# Tuning a minibinder against a Pseudomonas response regulator

The target comes from an unclassified Pseudomonas response regulator with CheY-like receiver, AAA-type ATPase and DNA-binding domains; the sequence shown may cover just one domain. Its site combines hydrophobic and acidic residues on helices with neighbouring loops.

Target sequence: MDYTVRVLLVEDEPVLGELMVDLLQEMNLRVTLAATADQGRQLFCSAPEKWGLVVTDVRTPGHSDGCDLAWDVEQACRRTPLLVCSGFMVDTIDLPPSANVLSKPWSLEAFEARVHTLLSPRRRDDDEQAAGFTSPAMA

The 72-residue binder meets this site with two helices.

Starting binder: SRVERWRNHIARLKVRIEENKAELAEAIRAFRESGDGAERRELRDLIGFLQIRIESFQVPVRNYAERVAAAQ

Here is the predicted structure of the unmutated complex.
Amino acid sequence: MDYTVRVLLVEDEPVLGELMVDLLQEMNLRVTLAATADQGRQLFCSAPEKWGLVVTDVRTPGHSDGCDLAWDVEQACRRTPLLVCSGFMVDTIDLPPSANVLSKPWSLEAFEARVHTLLSPRRRDDDEQAAGFTSPAMA
Amino acid sequence: SRVERWRNHIARLKVRIEENKAELAEAIRAFRESGDGAERRELRDLIGFLQIRIESFQVPVRNYAERVAAAQ
Repeated sequence: MDYTVRVLLVEDEPVLGELMVDLLQEMNLRVTLAATADQGRQLFCSAPEKWGLVVTDVRTPGHSDGCDLAWDVEQACRRTPLLVCSGFMVDTIDLPPSANVLSKPWSLEAFEARVHTLLSPRRRDDDEQAAGFTSPAMA
Repeated sequence: SRVERWRNHIARLKVRIEENKAELAEAIRAFRESGDGAERRELRDLIGFLQIRIESFQVPVRNYAERVAAAQ
């Protein structure tokens, strides 16, 4: 069984995106980088069960933004951890209740700590165990 | 190596910082010259966005510099 957590990362700034991939890979995570929320939404919605963490900016080029992606994640009803990076409080008003916000500018240590907390075995195992192991219809 | 990747991140971030500082300077100049209310609001939003983006590059520069120093 492959236990490697797969991260969907949405970041339109290519230098920041590459360093975030590097940080997540150093944490032994598999990362798919999308440059826009439109692309991230297509990736998430085509296979919602694939992702163990979604990390997104709010403001990206295109028709939709990170808030739209955040609601796709919420509506999938899989309790996928969701980290939203925002520089403006006004951009966070319309996020789903499950979204975890990391304010810009963030340090490497703050980013790493937040990802570690969101992927904590105790918190993640509780949600996953309740959804997957207590219902025969989901086995 | 990991240290080489960190140094590369620092170098690339510094380039982005200088590019964004140039964009910020232009946005500030345009704001000072504008008399149109809608244009001024858009420029104010752009100025705020660029300031945050520059800071979002500057923090990792410092953090990676600390990591490089600790590894040597």

All structures and binding outcomes here are computational estimates, and none has been measured. Each mutant is compared with the parent sequence, meaning the best design so far.

## 1. p.Arg67Gln

Q: Does p.Arg67Gln leave binding unchanged?

A: No, predicted binding drops sharply. Binder Arg67, in helix 2, rests against target Leu108 and forms a salt bridge with Glu112. With neutral glutamine, the binder cannot be placed reliably, perhaps because that charge pair is gone.

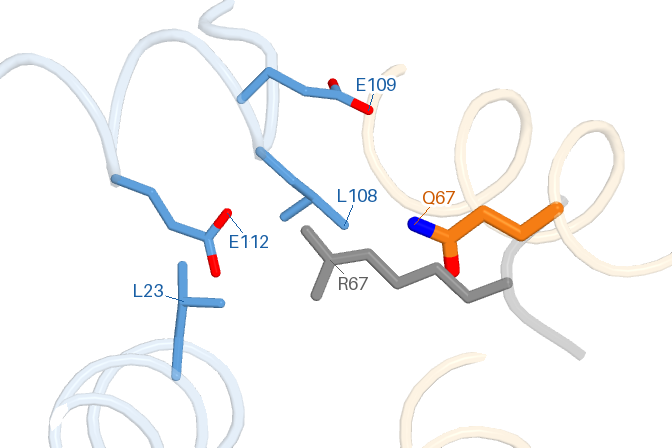
Binder p.Arg67Gln (old side chain gray, new orange) beside target Leu108 and Glu112 (blue). Here and below, any dashes link polar atoms that lie close in one sampled model; the text goes by what most predictions agree on, which may be fewer bonds.

## 2. p.Leu13Phe

Q: Could you advise me whether p.Leu13Phe weakens or strengthens the binder's grip?

A: It greatly weakens the predicted grip. Binder Leu13, in helix 1, nestles against target Val15 and Leu19. Phenylalanine yields no dependable bound arrangement, suggesting that its ring, although hydrophobic, fits poorly.

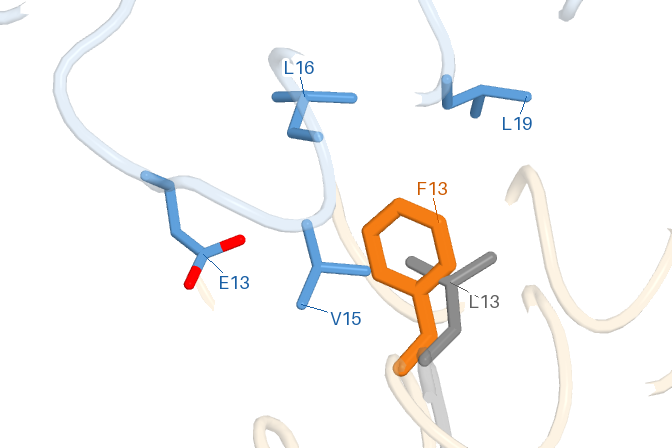
Binder p.Leu13Phe beside target Val15 and Leu19.

## 3. p.Leu13Arg

Q: Does p.Leu13Arg cost us anything in binding?

A: Yes, much predicted binding is lost, and the binder's placement is again uncertain. Target Val15 and Leu19 probably accommodate leucine more readily than a long, charged side chain.

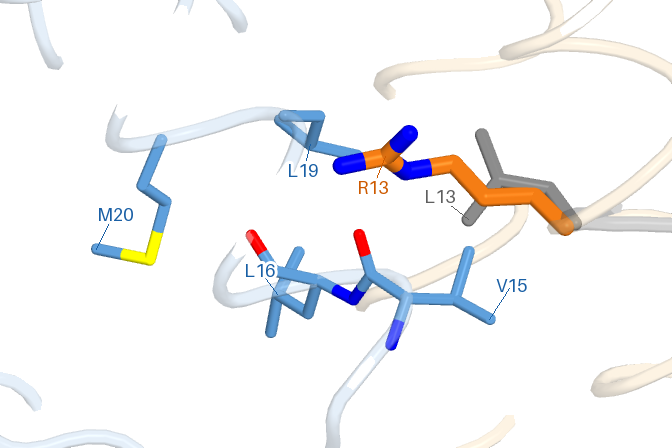
Binder p.Leu13Arg, overlaid on the parent's pose, beside target Val15 and Leu19.

## 4. p.Ile52Gln

Q: If the binder carried p.Ile52Gln, would binding get stronger?

A: No, predicted binding stays about the same. In helix 2, isoleucine touches target Gly87 and Phe88, whereas glutamine touches Phe88 and Lys104. Binder His9 gains packing against target Asp22, while binder Phe49 leaves target Phe88. These exchanges may cancel out; the parent sequence stays.

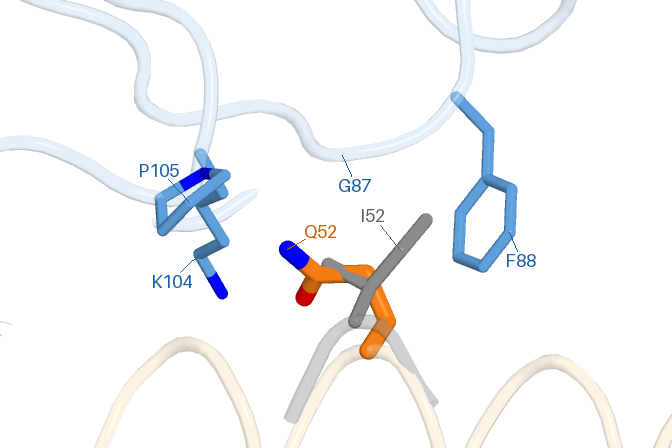
Binder p.Ile52Gln beside target Gly87, Phe88 and Lys104.

## 5. p.Arg12Asn and p.Tyr64Phe

Q: Would you tell me whether the mutant with p.Arg12Asn and p.Tyr64Phe binds more tightly or more loosely than the parent sequence?

A: More tightly, by prediction, and both mutations carry forward. In helix 1, Asn12 keeps arginine's contact with target Val15 but loses its salt bridge to Glu18. In helix 2, Phe64 keeps tyrosine's contacts with target Leu19 and Leu108 and adds Leu23. Removing the hydroxyl may suit this leucine patch, but neither mutation can be credited alone.

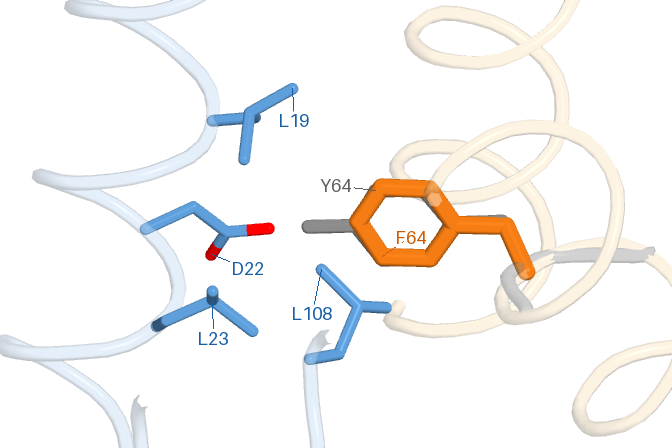
Binder p.Tyr64Phe beside target Leu19, Leu23 and Leu108.

## 6. p.Gln51Arg

Q: Is it correct to say that p.Gln51Arg outperforms the parent sequence?

A: Yes, predicted binding improves, and the mutation is kept. Neither side chain at this helix 2 position steadily touches the target. Elsewhere, binder Arg16 gains packing and binder Arg53 a salt bridge, both with target Glu13, while binder Phe49 moves from target Phe88 to Arg59. The benefit may be indirect, or reflect attraction to an acidic site.

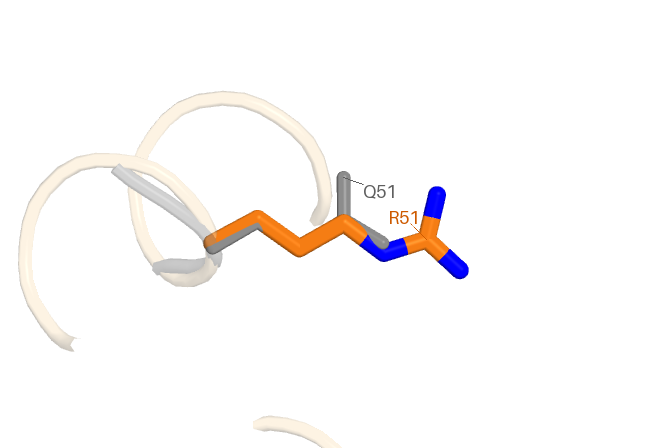
Binder p.Gln51Arg, with no target residue close enough to draw.

## 7. p.Pro60Leu

Q: Does p.Pro60Leu leave binding unchanged?

A: No, computed binding goes up, and Leu60 joins the parent sequence. Proline only grazes target Leu19 and Leu108; leucine settles against both and Trp106. It probably fills space better and may also steady helix 2, since proline disrupts helical hydrogen bonding. Binder Phe49 returns to target Phe88, binder Ser56 meets target Pro105, and binder Arg53 trades its salt bridge with target Glu13 for packing.

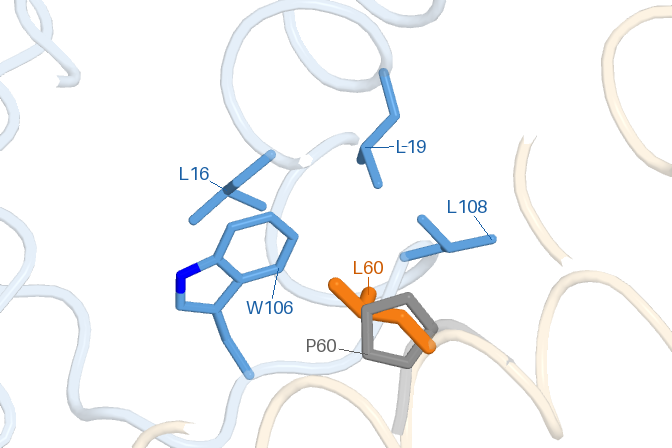
Binder p.Pro60Leu beside target Leu19, Trp106 and Leu108.

## 8. p.Arg5Tyr

Q: Could you advise me whether p.Arg5Tyr weakens or strengthens the grip?

A: It weakens the modelled grip and is dropped. Binder Arg5, in helix 1, forms salt bridges with target Asp22 and Glu26, whereas tyrosine merely brushes Asp22. Losing positive charge beside these acids is a plausible cause.

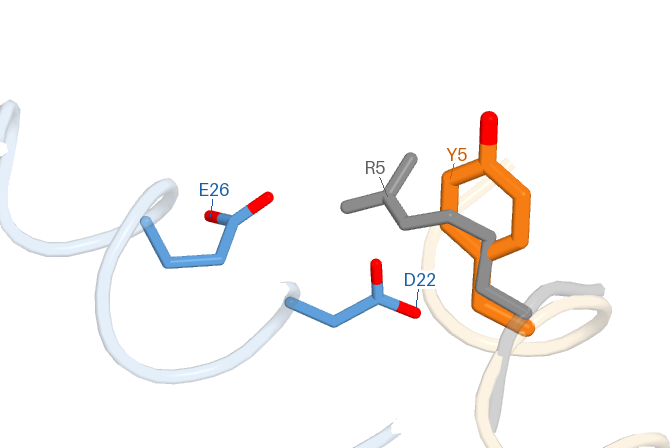
Binder p.Arg5Tyr beside target Asp22 and Glu26.

## 9. p.Ala22Val

Q: Does p.Ala22Val cost us anything in binding?

A: No cost; predicted binding holds, and the parent sequence stays. Neither alanine nor valine at this helix 1 position makes lasting contact with the target.

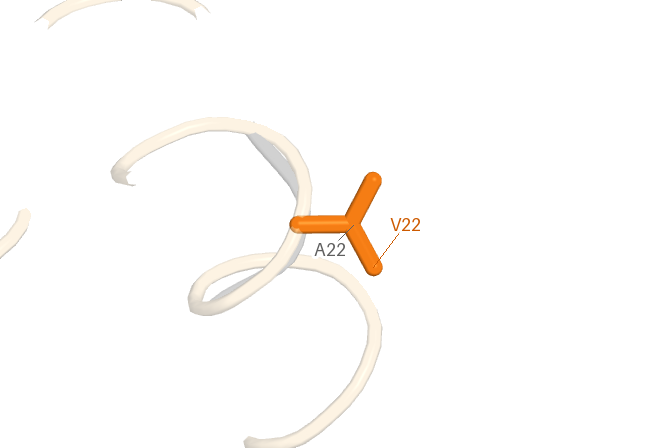
Binder p.Ala22Val, with no target residue close enough to draw.

## 10. p.Asp45Glu and p.Arg53Asn

Q: If the binder carried p.Asp45Glu and p.Arg53Asn, would binding get stronger?

A: No, it is expected to stay about the same, so neither helix 2 mutation is kept. Position 45 has no stable target contact either way. Asn53 gives up arginine's contact with target Glu13, and binder Phe57 leaves target Leu16, apparently at little net cost.

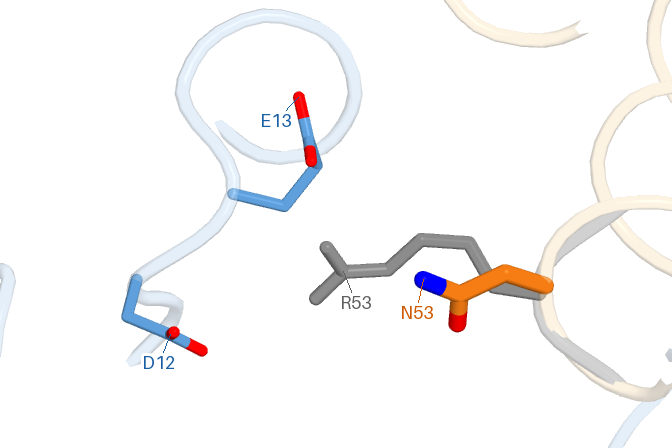
Binder p.Arg53Asn beside target Asp12 and Glu13.

## 11. p.Ser56Glu and p.Arg67His

Q: Would you tell me whether the mutant with p.Ser56Glu and p.Arg67His binds more tightly or more loosely than the parent sequence?

A: Far more loosely, by prediction, so both are discarded. In helix 2, Glu56 trades serine's contact with target Pro105 for a salt bridge to Lys104. Binder His67 hydrogen-bonds to target Glu109 but loses Leu108 and the Glu112 bridge. Binder His9, Phe49 and Ile52 also lose contacts. Mutant 1 makes losing Arg67 a likely contributor, though the effects are not separated here.

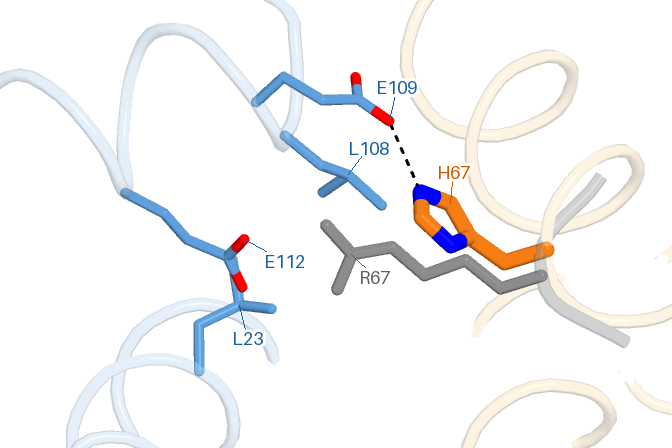
Binder p.Arg67His beside target Leu108, Glu109 and Glu112.

## 12. p.Gly48Met

Q: Is it correct to say that p.Gly48Met outperforms the parent sequence?

A: No, predicted binding is on par, and glycine stays. In helix 2, methionine leans on target Phe88, which glycine scarcely reaches, yet the added contact brings no clear benefit.

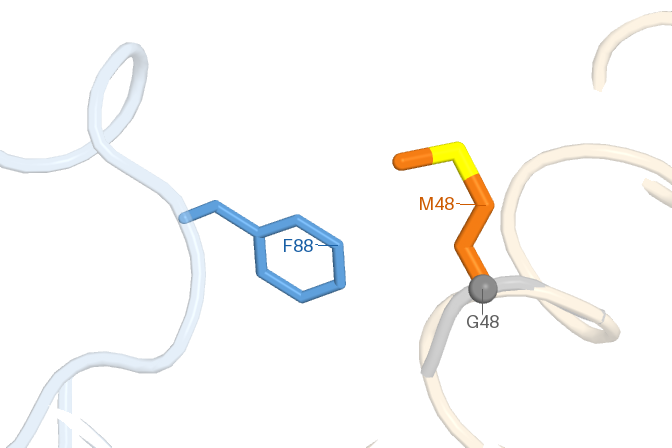
Binder p.Gly48Met beside target Phe88.

## 13. p.Arg5Lys

Q: Does p.Arg5Lys leave binding unchanged?

A: Yes, computed binding is essentially unchanged, and arginine stays. Lysine loses the bridges to target Asp22 and Glu26 and only skims Asp22, just as tyrosine does. These contacts cannot explain their different outcomes; retaining positive charge may be what matters.

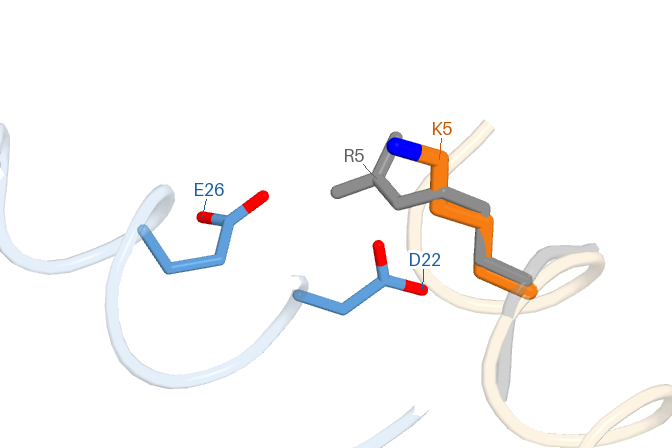
Binder p.Arg5Lys beside target Asp22 and Glu26.

## 14. p.Gly48Leu

Q: Could you advise me whether p.Gly48Leu weakens or strengthens the grip?

A: Neither; the predicted grip is much the same, and the parent sequence stays. Leucine adds packing against target Phe88, while binder Ile52 loses target Lys104. Extra bulk here again seems unnecessary.

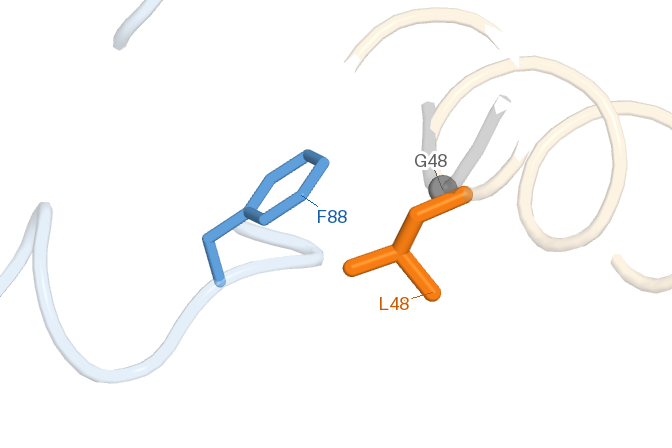
Binder p.Gly48Leu beside target Phe88.

## 15. p.Leu13Tyr

Q: Does p.Leu13Tyr cost us anything in binding?

A: Yes, predicted binding falls steeply, so leucine stays against target Val15 and Leu19. The mutant gives no trustworthy complex. Tyrosine, phenylalanine and arginine are all larger than leucine, suggesting crowding as their shared problem.

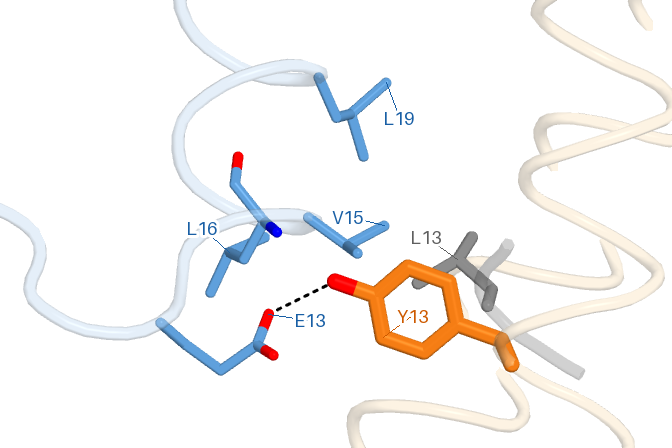
Binder p.Leu13Tyr beside target Val15 and Leu19.

## 16. p.Phe49Met and p.Leu60Ala

Q: If the binder carried p.Phe49Met and p.Leu60Ala, would binding get stronger?

A: No, it is predicted to weaken greatly, and neither helix 2 mutation is kept. Met49 loses phenylalanine's contact with target Phe88. Binder Ala60 loses target Trp106 and hardly reaches Leu19 or Leu108. Binder Phe57 and Asn63 lose target Leu16 and Ser107, respectively. Reduced hydrophobic packing is a likely cause, but each mutation's share is unknown.

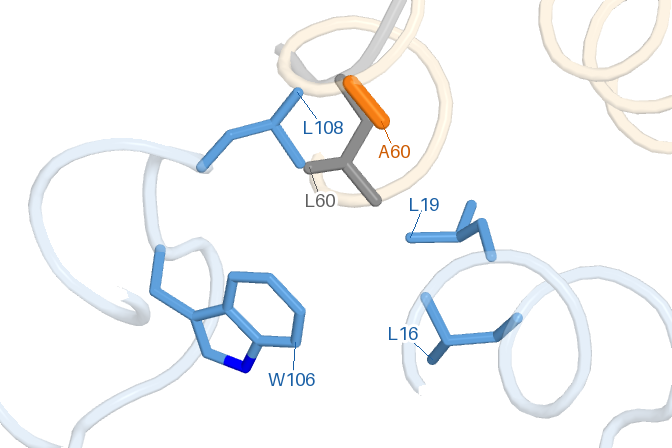
Binder p.Leu60Ala beside target Leu19, Trp106 and Leu108.

## The resulting design

The best design is mutant 7, carrying p.Arg12Asn, p.Gln51Arg, p.Pro60Leu and p.Tyr64Phe. Its interface is confidently modelled, and its predicted binding is far better than the starting binder's.

Final binder: SRVERWRNHIANLKVRIEENKAELAEAIRAFRESGDGAERRELRDLIGFLRIRIESFQVLVRNFAERVAAAQ

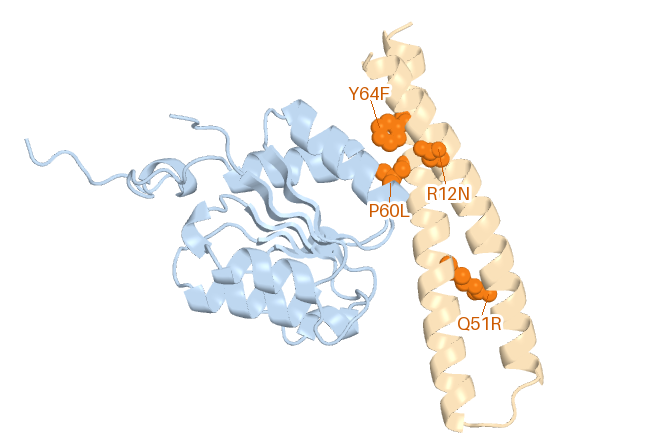
The whole complex, with the target pale blue, the binder pale orange and the mutated side chains as orange spheres.

## What this target wants

The predictions favor a closely fitted hydrophobic centre: binder Leu13 against target Val15 and Leu19, and binder Leu60 against target Leu19, Trp106 and Leu108. Binder Phe64 extends this patch to target Leu23, although its gain is seen only alongside Asn12.

Around that centre, they favor positive binder residues: Arg67 by target Glu112, arginine or lysine at position 5 near target Asp22 and Glu26, and Arg51 even without direct contact. Added bulk at binder position 48 offers no clear gain.

To preserve predicted binding, avoid aromatic residues or arginine at binder position 13, tyrosine at 5, proline at 60 and loss of the charge at 67, and avoid trimming Phe49 and Leu60 together.